Substitutions in a nanobody against an anti-sigma factor antagonist

The surface this nanobody covers is a patch of beta strands, a short stretch of helix and the neighbouring loops on an anti-sigma factor antagonist from Geodermatophilaceae. It mixes charged side chains with aromatic and small aliphatic ones. All structures and binding effects described here are computed predictions, and none comes from an experiment.

Target sequence: MEETPSPAAPAGAGALDVREQRNGRTCTLTLAGELTEAARRPLVRALTDALLEVPTLRRVELRLGEVTFMNSAGMAVLVQLLRMTAPRGVEIVLVGPRATVTRPLQLAGLWHRFTVAEH

Starting nanobody: EVQLVESGGGLVQPGRSLTLSCAASGFTISGRNMGWYRQAPGKQRELVAAISSFRTYYADSVKGRFTISRDNAKNSIYLQMNSLRPEDTALYYCAITSYYNSLTVDEEFYEYWGQGTQVTVSS

Modelled complex:
């Protein structure tokens, strides 16, 4: 008995794979690939759907351990997610970000705005 | 395992001060978000003050009167409570989360709690 494999997003050209899991009041988005302008649509759609479909939502975990690149547009996407959740009091948590994410956020002065967990 | 032990509670007259202490053991508090909650009889537990590496938070009812601080070397946080009022009477709890940087006020995300220390403010 085999499960259908999840499609993987192709690497390069701003591709980002976003996998979603929900458990109770938490929505977990596991990201693999590049955080650029191309990430905006799939992430905003996933977050919008979670906000609408889970009235008790309290937390969105962004698992970033497999993010390989992030530019200024990617940082703007993360800030947009913060803005989308603030009216509901839903917490965005960056989980396991590597230097590919932490360094640009630190250099842009945005690091302090994010709640972070190591794992 | 993490243990949190509050101390410093007691009976005091209105207008006086108390300092609460919360000593952590089994884990290092450095970098972690911590807070003080209180629960008065018949009321819901409420966040009084919280601290992270970068920020502090105070409930409006205590702002200007209470100060939270952290001593990483002693693995402890403190709550200095000045100008105490009868409405500050409550059981005060220390709590900690595994998050850092930004603070959360949502009680659900605090994973470890102390037993509490009673503060009673009356004549």

On the target, the strands contribute Arg59, Glu61, Glu91, Val93, Thr115, Val116 and Ala117; the helix, Trp111, His112 and Arg113; and the loops, Arg25, Arg58, Phe114 and Glu118. Numbering is sequential along each chain and follows no antibody scheme. Each round makes one substitution in the template, the best nanobody so far, within its binding loop CDR2 or CDR3.

Round 1. Problem: The starting nanobody cannot be placed reliably on the target, so Tyr100 in its CDR3 has no known partners. What does Tyr100→Leu do? Solution: The variant is predicted to bind worse, and Tyr100 stays. Its placement is also uncertain, so no contacts explain the loss.

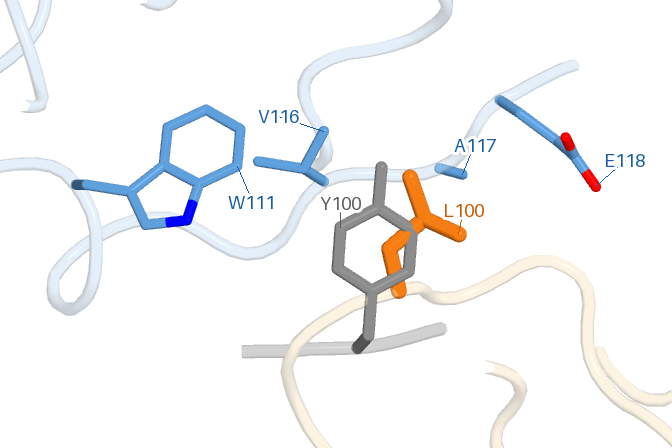
Tyr100→Leu, with the old side chain in gray, the new one in orange, and target Trp111, Val116, Ala117 and Glu118 in blue. Each close-up shows one of several predicted models, with close polar atoms joined by dashes; the text follows the consensus of the predictions, so the two can differ.

Round 2. Problem: Ser102, also in CDR3, likewise has no assignable contacts. How does the much bulkier side chain of Ser102→Tyr fare? Solution: Predicted binding is worse, leaving the template unchanged. The ring may be too large for this position, but without a dependable complex that is a guess.

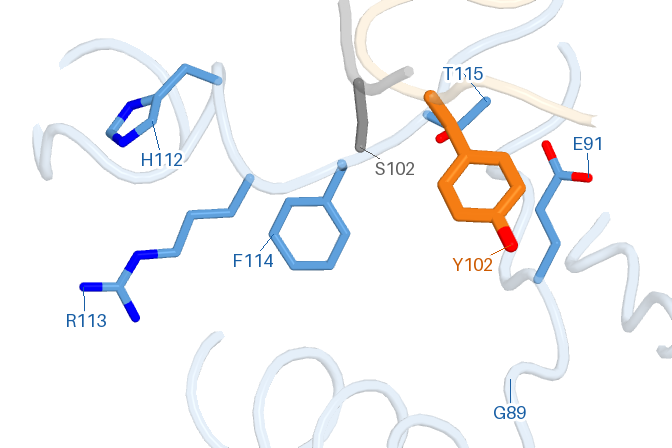
Ser102→Tyr, with target Glu91, His112, Arg113, Phe114 and Thr115.

Round 3. Problem: Arg55→Ile replaces a long, positive CDR2 side chain, whose partners are unknown, with a branched hydrophobic one. What follows? Solution: This design is predicted to bind better and becomes the template. The nanobody now takes a defined position, yet Ile55 makes no consistent contact with the target, so its own interactions do not explain the gain.

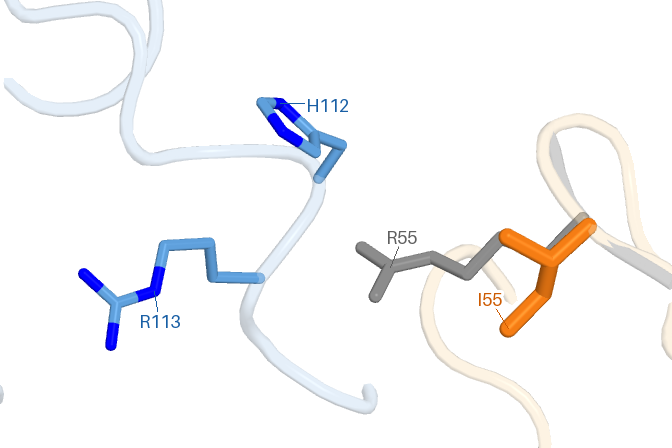
Arg55→Ile, with target His112 and Arg113.

Round 4. Problem: In this template, Ser102 rests against target Thr115. What is the effect of Ser102→Asn? Solution: The variant is predicted to bind better, and Asn102 is carried forward. It lies against target Arg113 and Thr115 and hydrogen-bonds to the backbone of Arg113, while its own backbone bonds to that of target Phe114. The longer amide side chain probably reaches a backbone group that serine cannot, helping the loop settle alongside the target chain.

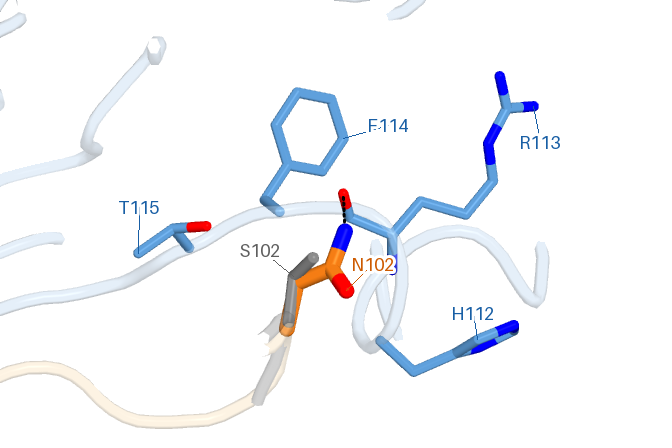
Ser102→Asn, with target His112, Arg113, Phe114 and Thr115.

Round 5. Problem: Phe54 in CDR2 leans on target His112. How does Phe54→Lys compare? Solution: With lysine the nanobody is predicted to bind worse, so Phe54 remains. Lys54 finds no lasting partner, although nanobody Tyr99 gains packing against target Arg59. A flexible, charged chain is probably a poorer match for the histidine than a flat ring.

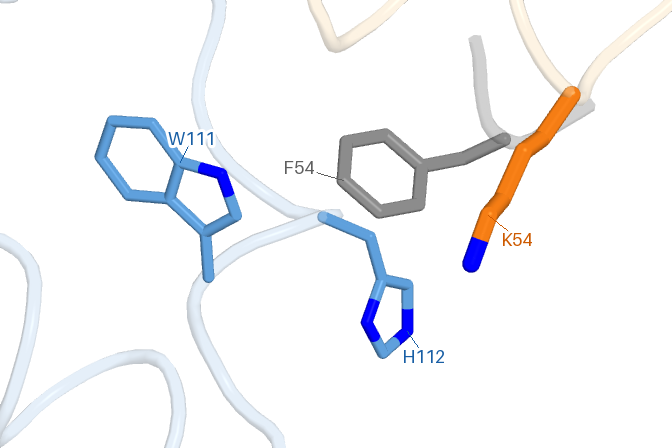
Phe54→Lys, with target Trp111 and His112.

Round 6. Problem: Tyr100 now shares a backbone hydrogen bond with target Val116 and lies across Val116, Ala117 and Glu118. What happens when Tyr100→Trp enlarges its ring? Solution: Binding is predicted to be far worse, and the template keeps tyrosine. The variant has no reliable placement, which may mean that the bulkier indole cannot fit while the backbones stay paired.

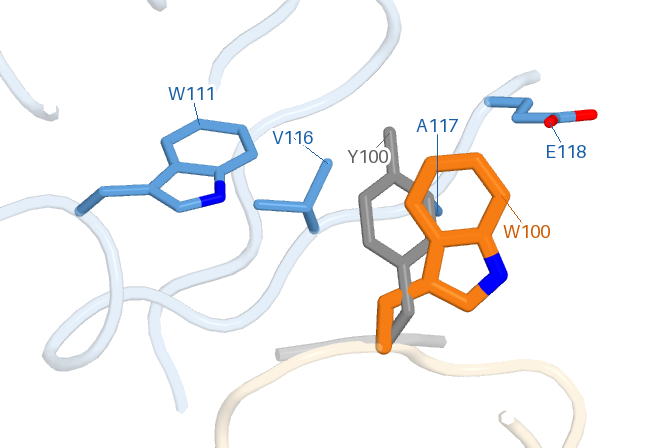
Tyr100→Trp, with target Trp111, Val116, Ala117 and Glu118.

Round 7. Problem: Tyr99 in CDR3 hydrogen-bonds to target Arg59 and covers Val93, Thr115 and Ala117. What comes of removing its hydroxyl with Tyr99→Phe? Solution: The variant is predicted to bind about as well, and the template is unchanged. Phe99 covers the same patch without the hydrogen bond. Elsewhere, nanobody Tyr100 loses touch with target Ala117, and nanobody Phe109 with target Arg58. In this template, the ring seems to do most of the work.

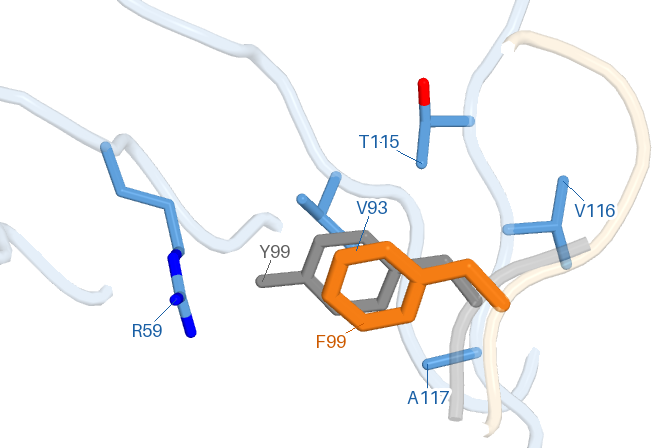
Tyr99→Phe, with target Arg59, Val93, Thr115 and Ala117.

Round 8. Problem: Tyr100→Phe removes the hydroxyl from the ring lying over target Val116, Ala117 and Glu118. Does that matter? Solution: Predicted binding is about the same, and Tyr100 is retained. Phe100 preserves the backbone bond and the packing with Val116 and Glu118, though not Ala117, while nanobody Phe109 parts from target Arg58 and Glu91. The six-membered ring appears more important here than its hydroxyl.

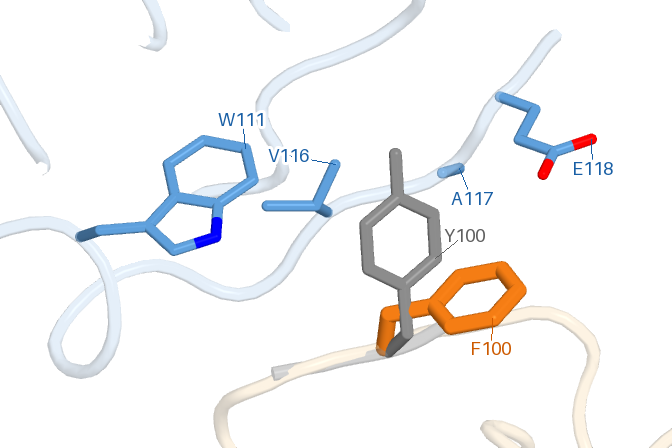
Tyr100→Phe, with target Trp111, Val116, Ala117 and Glu118.

Round 9. Problem: Phe109 in CDR3 sits against three charged target residues, Arg58, Arg59 and Glu91. How does Phe109→Arg fare among them? Solution: It is predicted to bind far worse and is dropped. No trustworthy complex emerges. A ring can lie along the hydrocarbon stems of charged side chains, whereas an added positive charge is probably repelled by the arginines more than it is attracted by the glutamate.

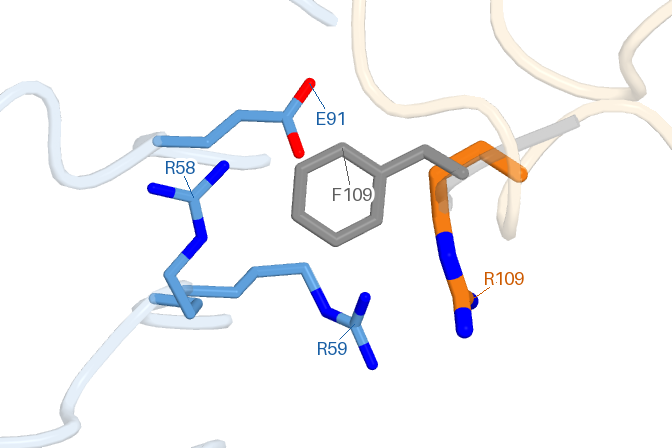
Phe109→Arg, with target Arg58, Arg59 and Glu91.

Round 10. Problem: Tyr100 meets target Val116 through both packing and a backbone bond. What does stiffening the loop with Tyr100→Pro do? Solution: The prediction is for far worse binding, so the template stands. The variant cannot be positioned with confidence. Proline has no backbone amide hydrogen and restricts the shape of the chain, so it plausibly disrupts the pairing as well as removing the aromatic surface.

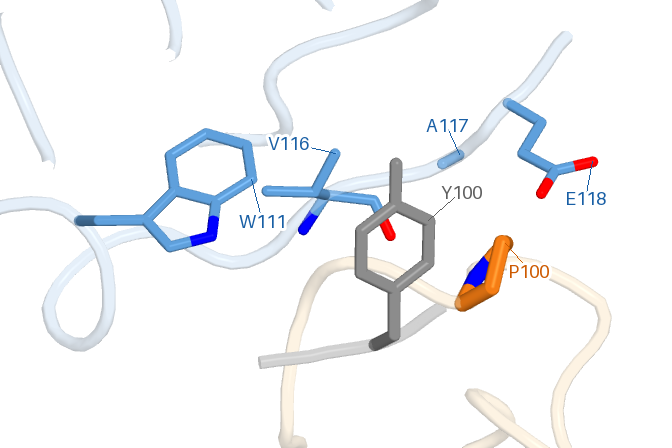
Tyr100→Pro, overlaid on the template's pose, with target Trp111, Val116, Ala117 and Glu118.

Round 11. Problem: Tyr100→Asp puts a short acid where the ring touches target Val116, Ala117 and Glu118. What is the result? Solution: This variant is predicted to bind far worse and is set aside. Its binding position is unresolved. Aspartate offers little surface for packing and may be repelled by Glu118. Taken with leucine, tryptophan, phenylalanine and proline, it suggests that position 100 prefers an aromatic ring of about tyrosine's size.

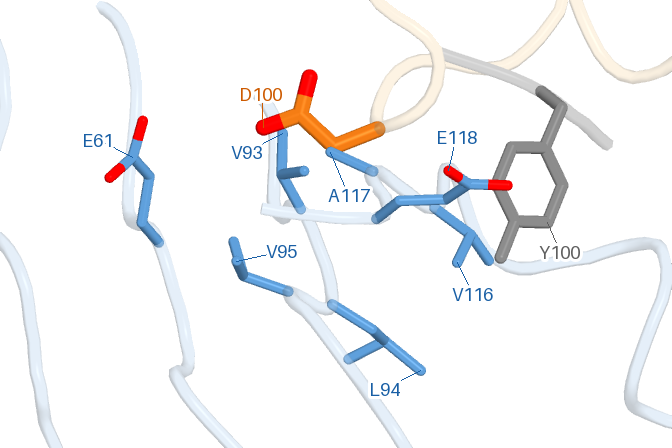
Tyr100→Asp, overlaid on the template's pose, with target Glu61, Val93, Val116, Ala117 and Glu118.

Round 12. Problem: Asp106 in CDR3 forms a salt bridge with target Arg58. What happens when Asp106→Gly removes the side chain? Solution: The nanobody is predicted to bind better, and Gly106 enters the template. Glycine only grazes Arg58, but other parts of the loop gain contacts: Asn101 hydrogen-bonds to target Trp111, Asn102 presses against target Phe114, and the Leu103 backbone bonds to target Thr115. Glycine's freedom to bend probably lets CDR3 seat more closely, outweighing the lost salt bridge.

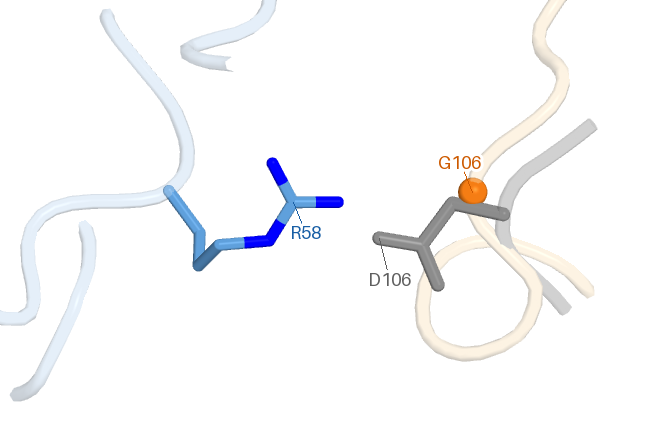
Asp106→Gly, with target Arg58.

Round 13. Problem: Asn102 touches target Arg113 and Phe114 and hydrogen-bonds to the backbone of each. How does Asn102→Leu, similar in size but nonpolar, compare? Solution: Far worse binding is predicted, and Asn102 stays. The modelled complex is no longer dependable. Leucine's side chain cannot form hydrogen bonds, and together with the serine and tyrosine results this points to a need for a polar group with the right reach.

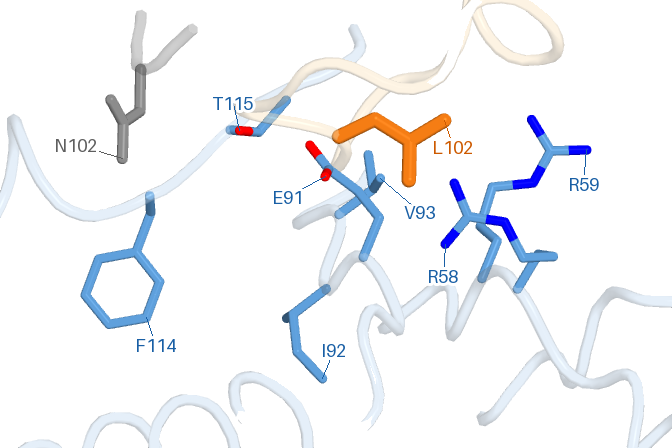
Asn102→Leu, overlaid on the template's pose, with target Arg58, Arg59, Glu91, Val93, Phe114 and Thr115.

Round 14. Problem: In the current template, Phe54 has no persistent contact with the target. What does the larger ring of Phe54→Trp change? Solution: The two designs are predicted to bind about equally, and phenylalanine is kept. Trp54 reaches target His112, and nanobody Tyr100 gains a hydrogen bond to target Glu118. The position seems to accept either ring, and the added contacts bring no clear benefit.

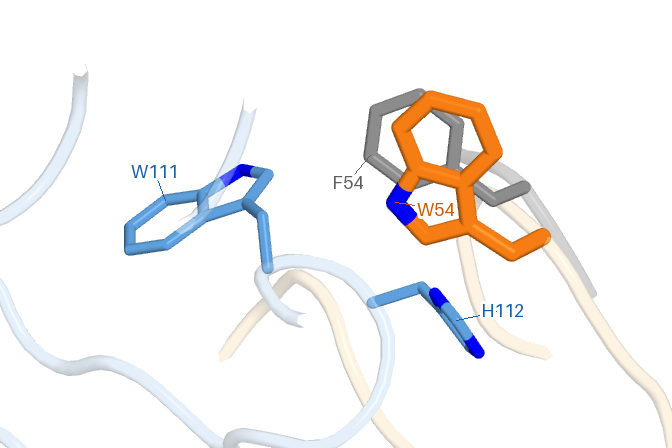
Phe54→Trp, with target Trp111 and His112.

Round 15. Problem: Tyr99 still bonds to target Arg59 and rests on Val93, Thr115 and Ala117. What follows from Tyr99→Asn, which offers a smaller hydrogen-bonding group? Solution: The variant is predicted to bind far worse and is not kept. It has no well-defined position on the target. Asparagine is probably too short and polar to cover the patch that the ring occupies.

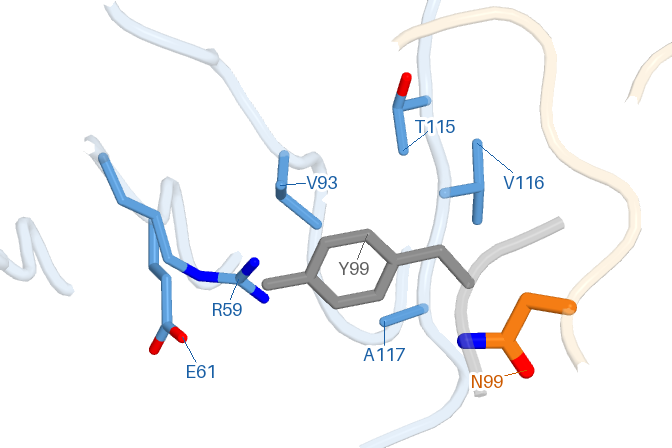
Tyr99→Asn, with target Arg59, Glu61, Val93, Thr115 and Ala117.

Round 16. Problem: Ser98 in CDR3 only brushes target Val116. How does Ser98→Tyr fare? Solution: Predicted binding is worse, so serine remains. Tyr98 does make contact with target Ala117, and the contacts alone do not explain the decline. One possibility is that another large ring beside Tyr99 and Tyr100 strains the loop.

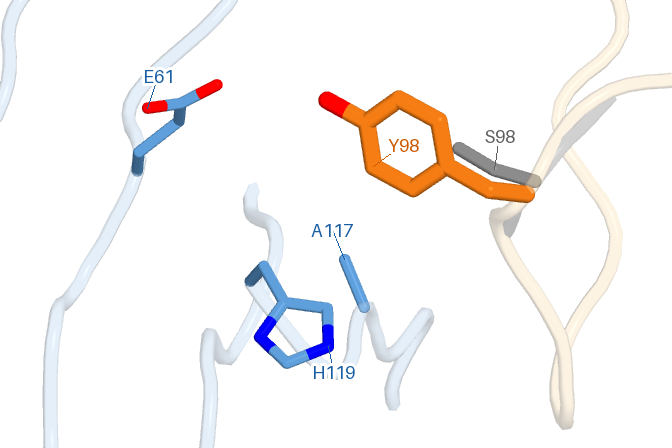
Ser98→Tyr, with target Glu61, Ala117 and His119.

Round 17. Problem: Tyr99→Phe comes up again, now in the template carrying Gly106, where Tyr99 bonds to target Arg59 and covers Val93, Thr115 and Ala117. What is the effect? Solution: Here the variant is predicted to bind far worse, and Tyr99 stays. Phe99 touches all of those residues but lacks the hydrogen bond. The bonds from nanobody Asn101 to target Trp111 and from nanobody Leu103 to target Thr115 also disappear. Both arrived with Gly106, so the hydroxyl may anchor the more flexible loop, which would explain why it is dispensable in round 7.

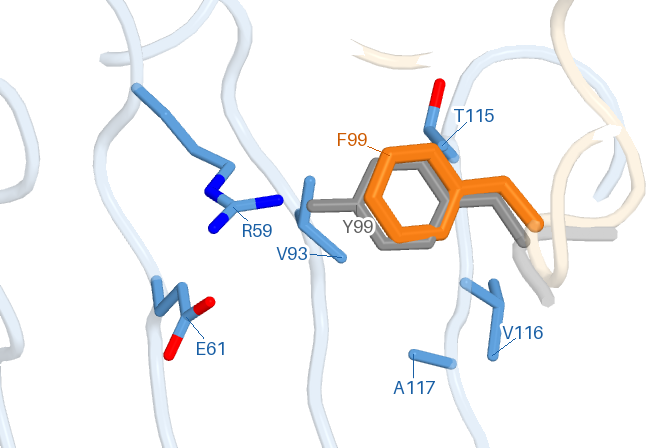
Tyr99→Phe, with target Arg59, Glu61, Val93, Thr115 and Ala117.

Round 18. Problem: Ile55 has no regular partner on the target. What does Ile55→Arg, a return to the starting residue, do? Solution: It is predicted to bind better, and Arg55 joins the template. Arginine only skims target His112, but nanobody Tyr100 gains a hydrogen bond to target Glu118, and nanobody Asn102 gains one to the backbone of His112. Since the opposite substitution helps in round 3, the effect is probably indirect and depends on the CDR3 changes made in between.

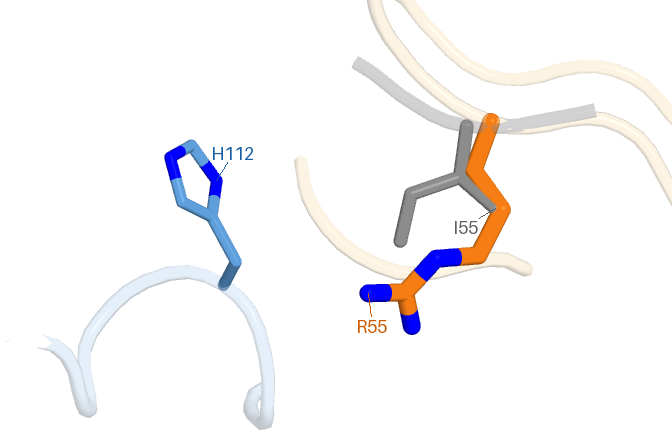
Ile55→Arg, with target His112.

The best design of the series is the template after round 18. It differs from the start only by Ser102→Asn and Asp106→Gly, is predicted to bind far better, and has a confidently modelled interface.

Its sequence: EVQLVESGGGLVQPGRSLTLSCAASGFTISGRNMGWYRQAPGKQRELVAAISSFRTYYADSVKGRFTISRDNAKNSIYLQMNSLRPEDTALYYCAITSYYNNLTVGEEFYEYWGQGTQVTVSS

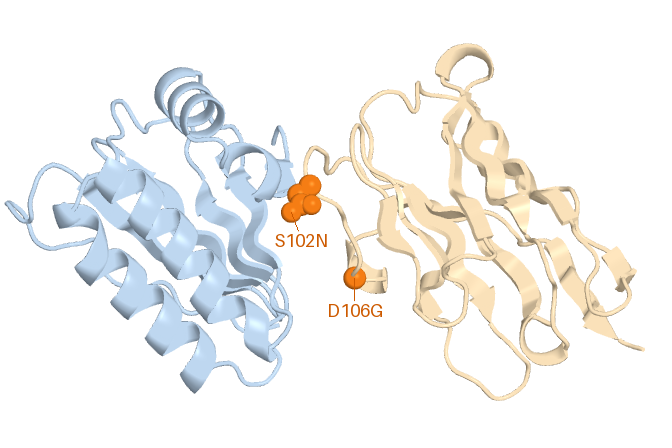
The whole final complex, with the target in pale blue, the nanobody in pale orange, and the changes Ser102→Asn and Asp106→Gly as orange spheres.

Against this target, the predictions favor a CDR3 that runs alongside the target chain, with hydrogen bonds from the backbones of nanobody positions 100, 102 and 103 to target Val116, Phe114 and Thr115, respectively. Position 99 does best as tyrosine, its ring over target Val93, Thr115 and Ala117 and its hydroxyl at Arg59. Position 100 suits tyrosine, with phenylalanine comparable in the one template where it is tried. Asparagines at 101 and 102 bond to the target backbone from Trp111 to Phe114. Nanobody Phe109 lies against target Arg58, Arg59 and Glu91, and nanobody Glu108 forms a salt bridge with Arg58. Positions 101, 103 and 108 are never varied, so their roles rest on modelled contacts alone.

Around this core, the predictions favor glycine at 106, a small residue at 98 and an aromatic ring at 54 beside target His112, with arginine at 55 once Asn102 and Gly106 are present. They disfavor lysine at 54, arginine at 109, leucine or tyrosine at 102, loss of the ring at 99 or 100, and a larger ring at 100. They also disfavor removing the Tyr99 hydroxyl when Gly106 is in place, so a substitution that looks harmless in one template needs checking again in the next.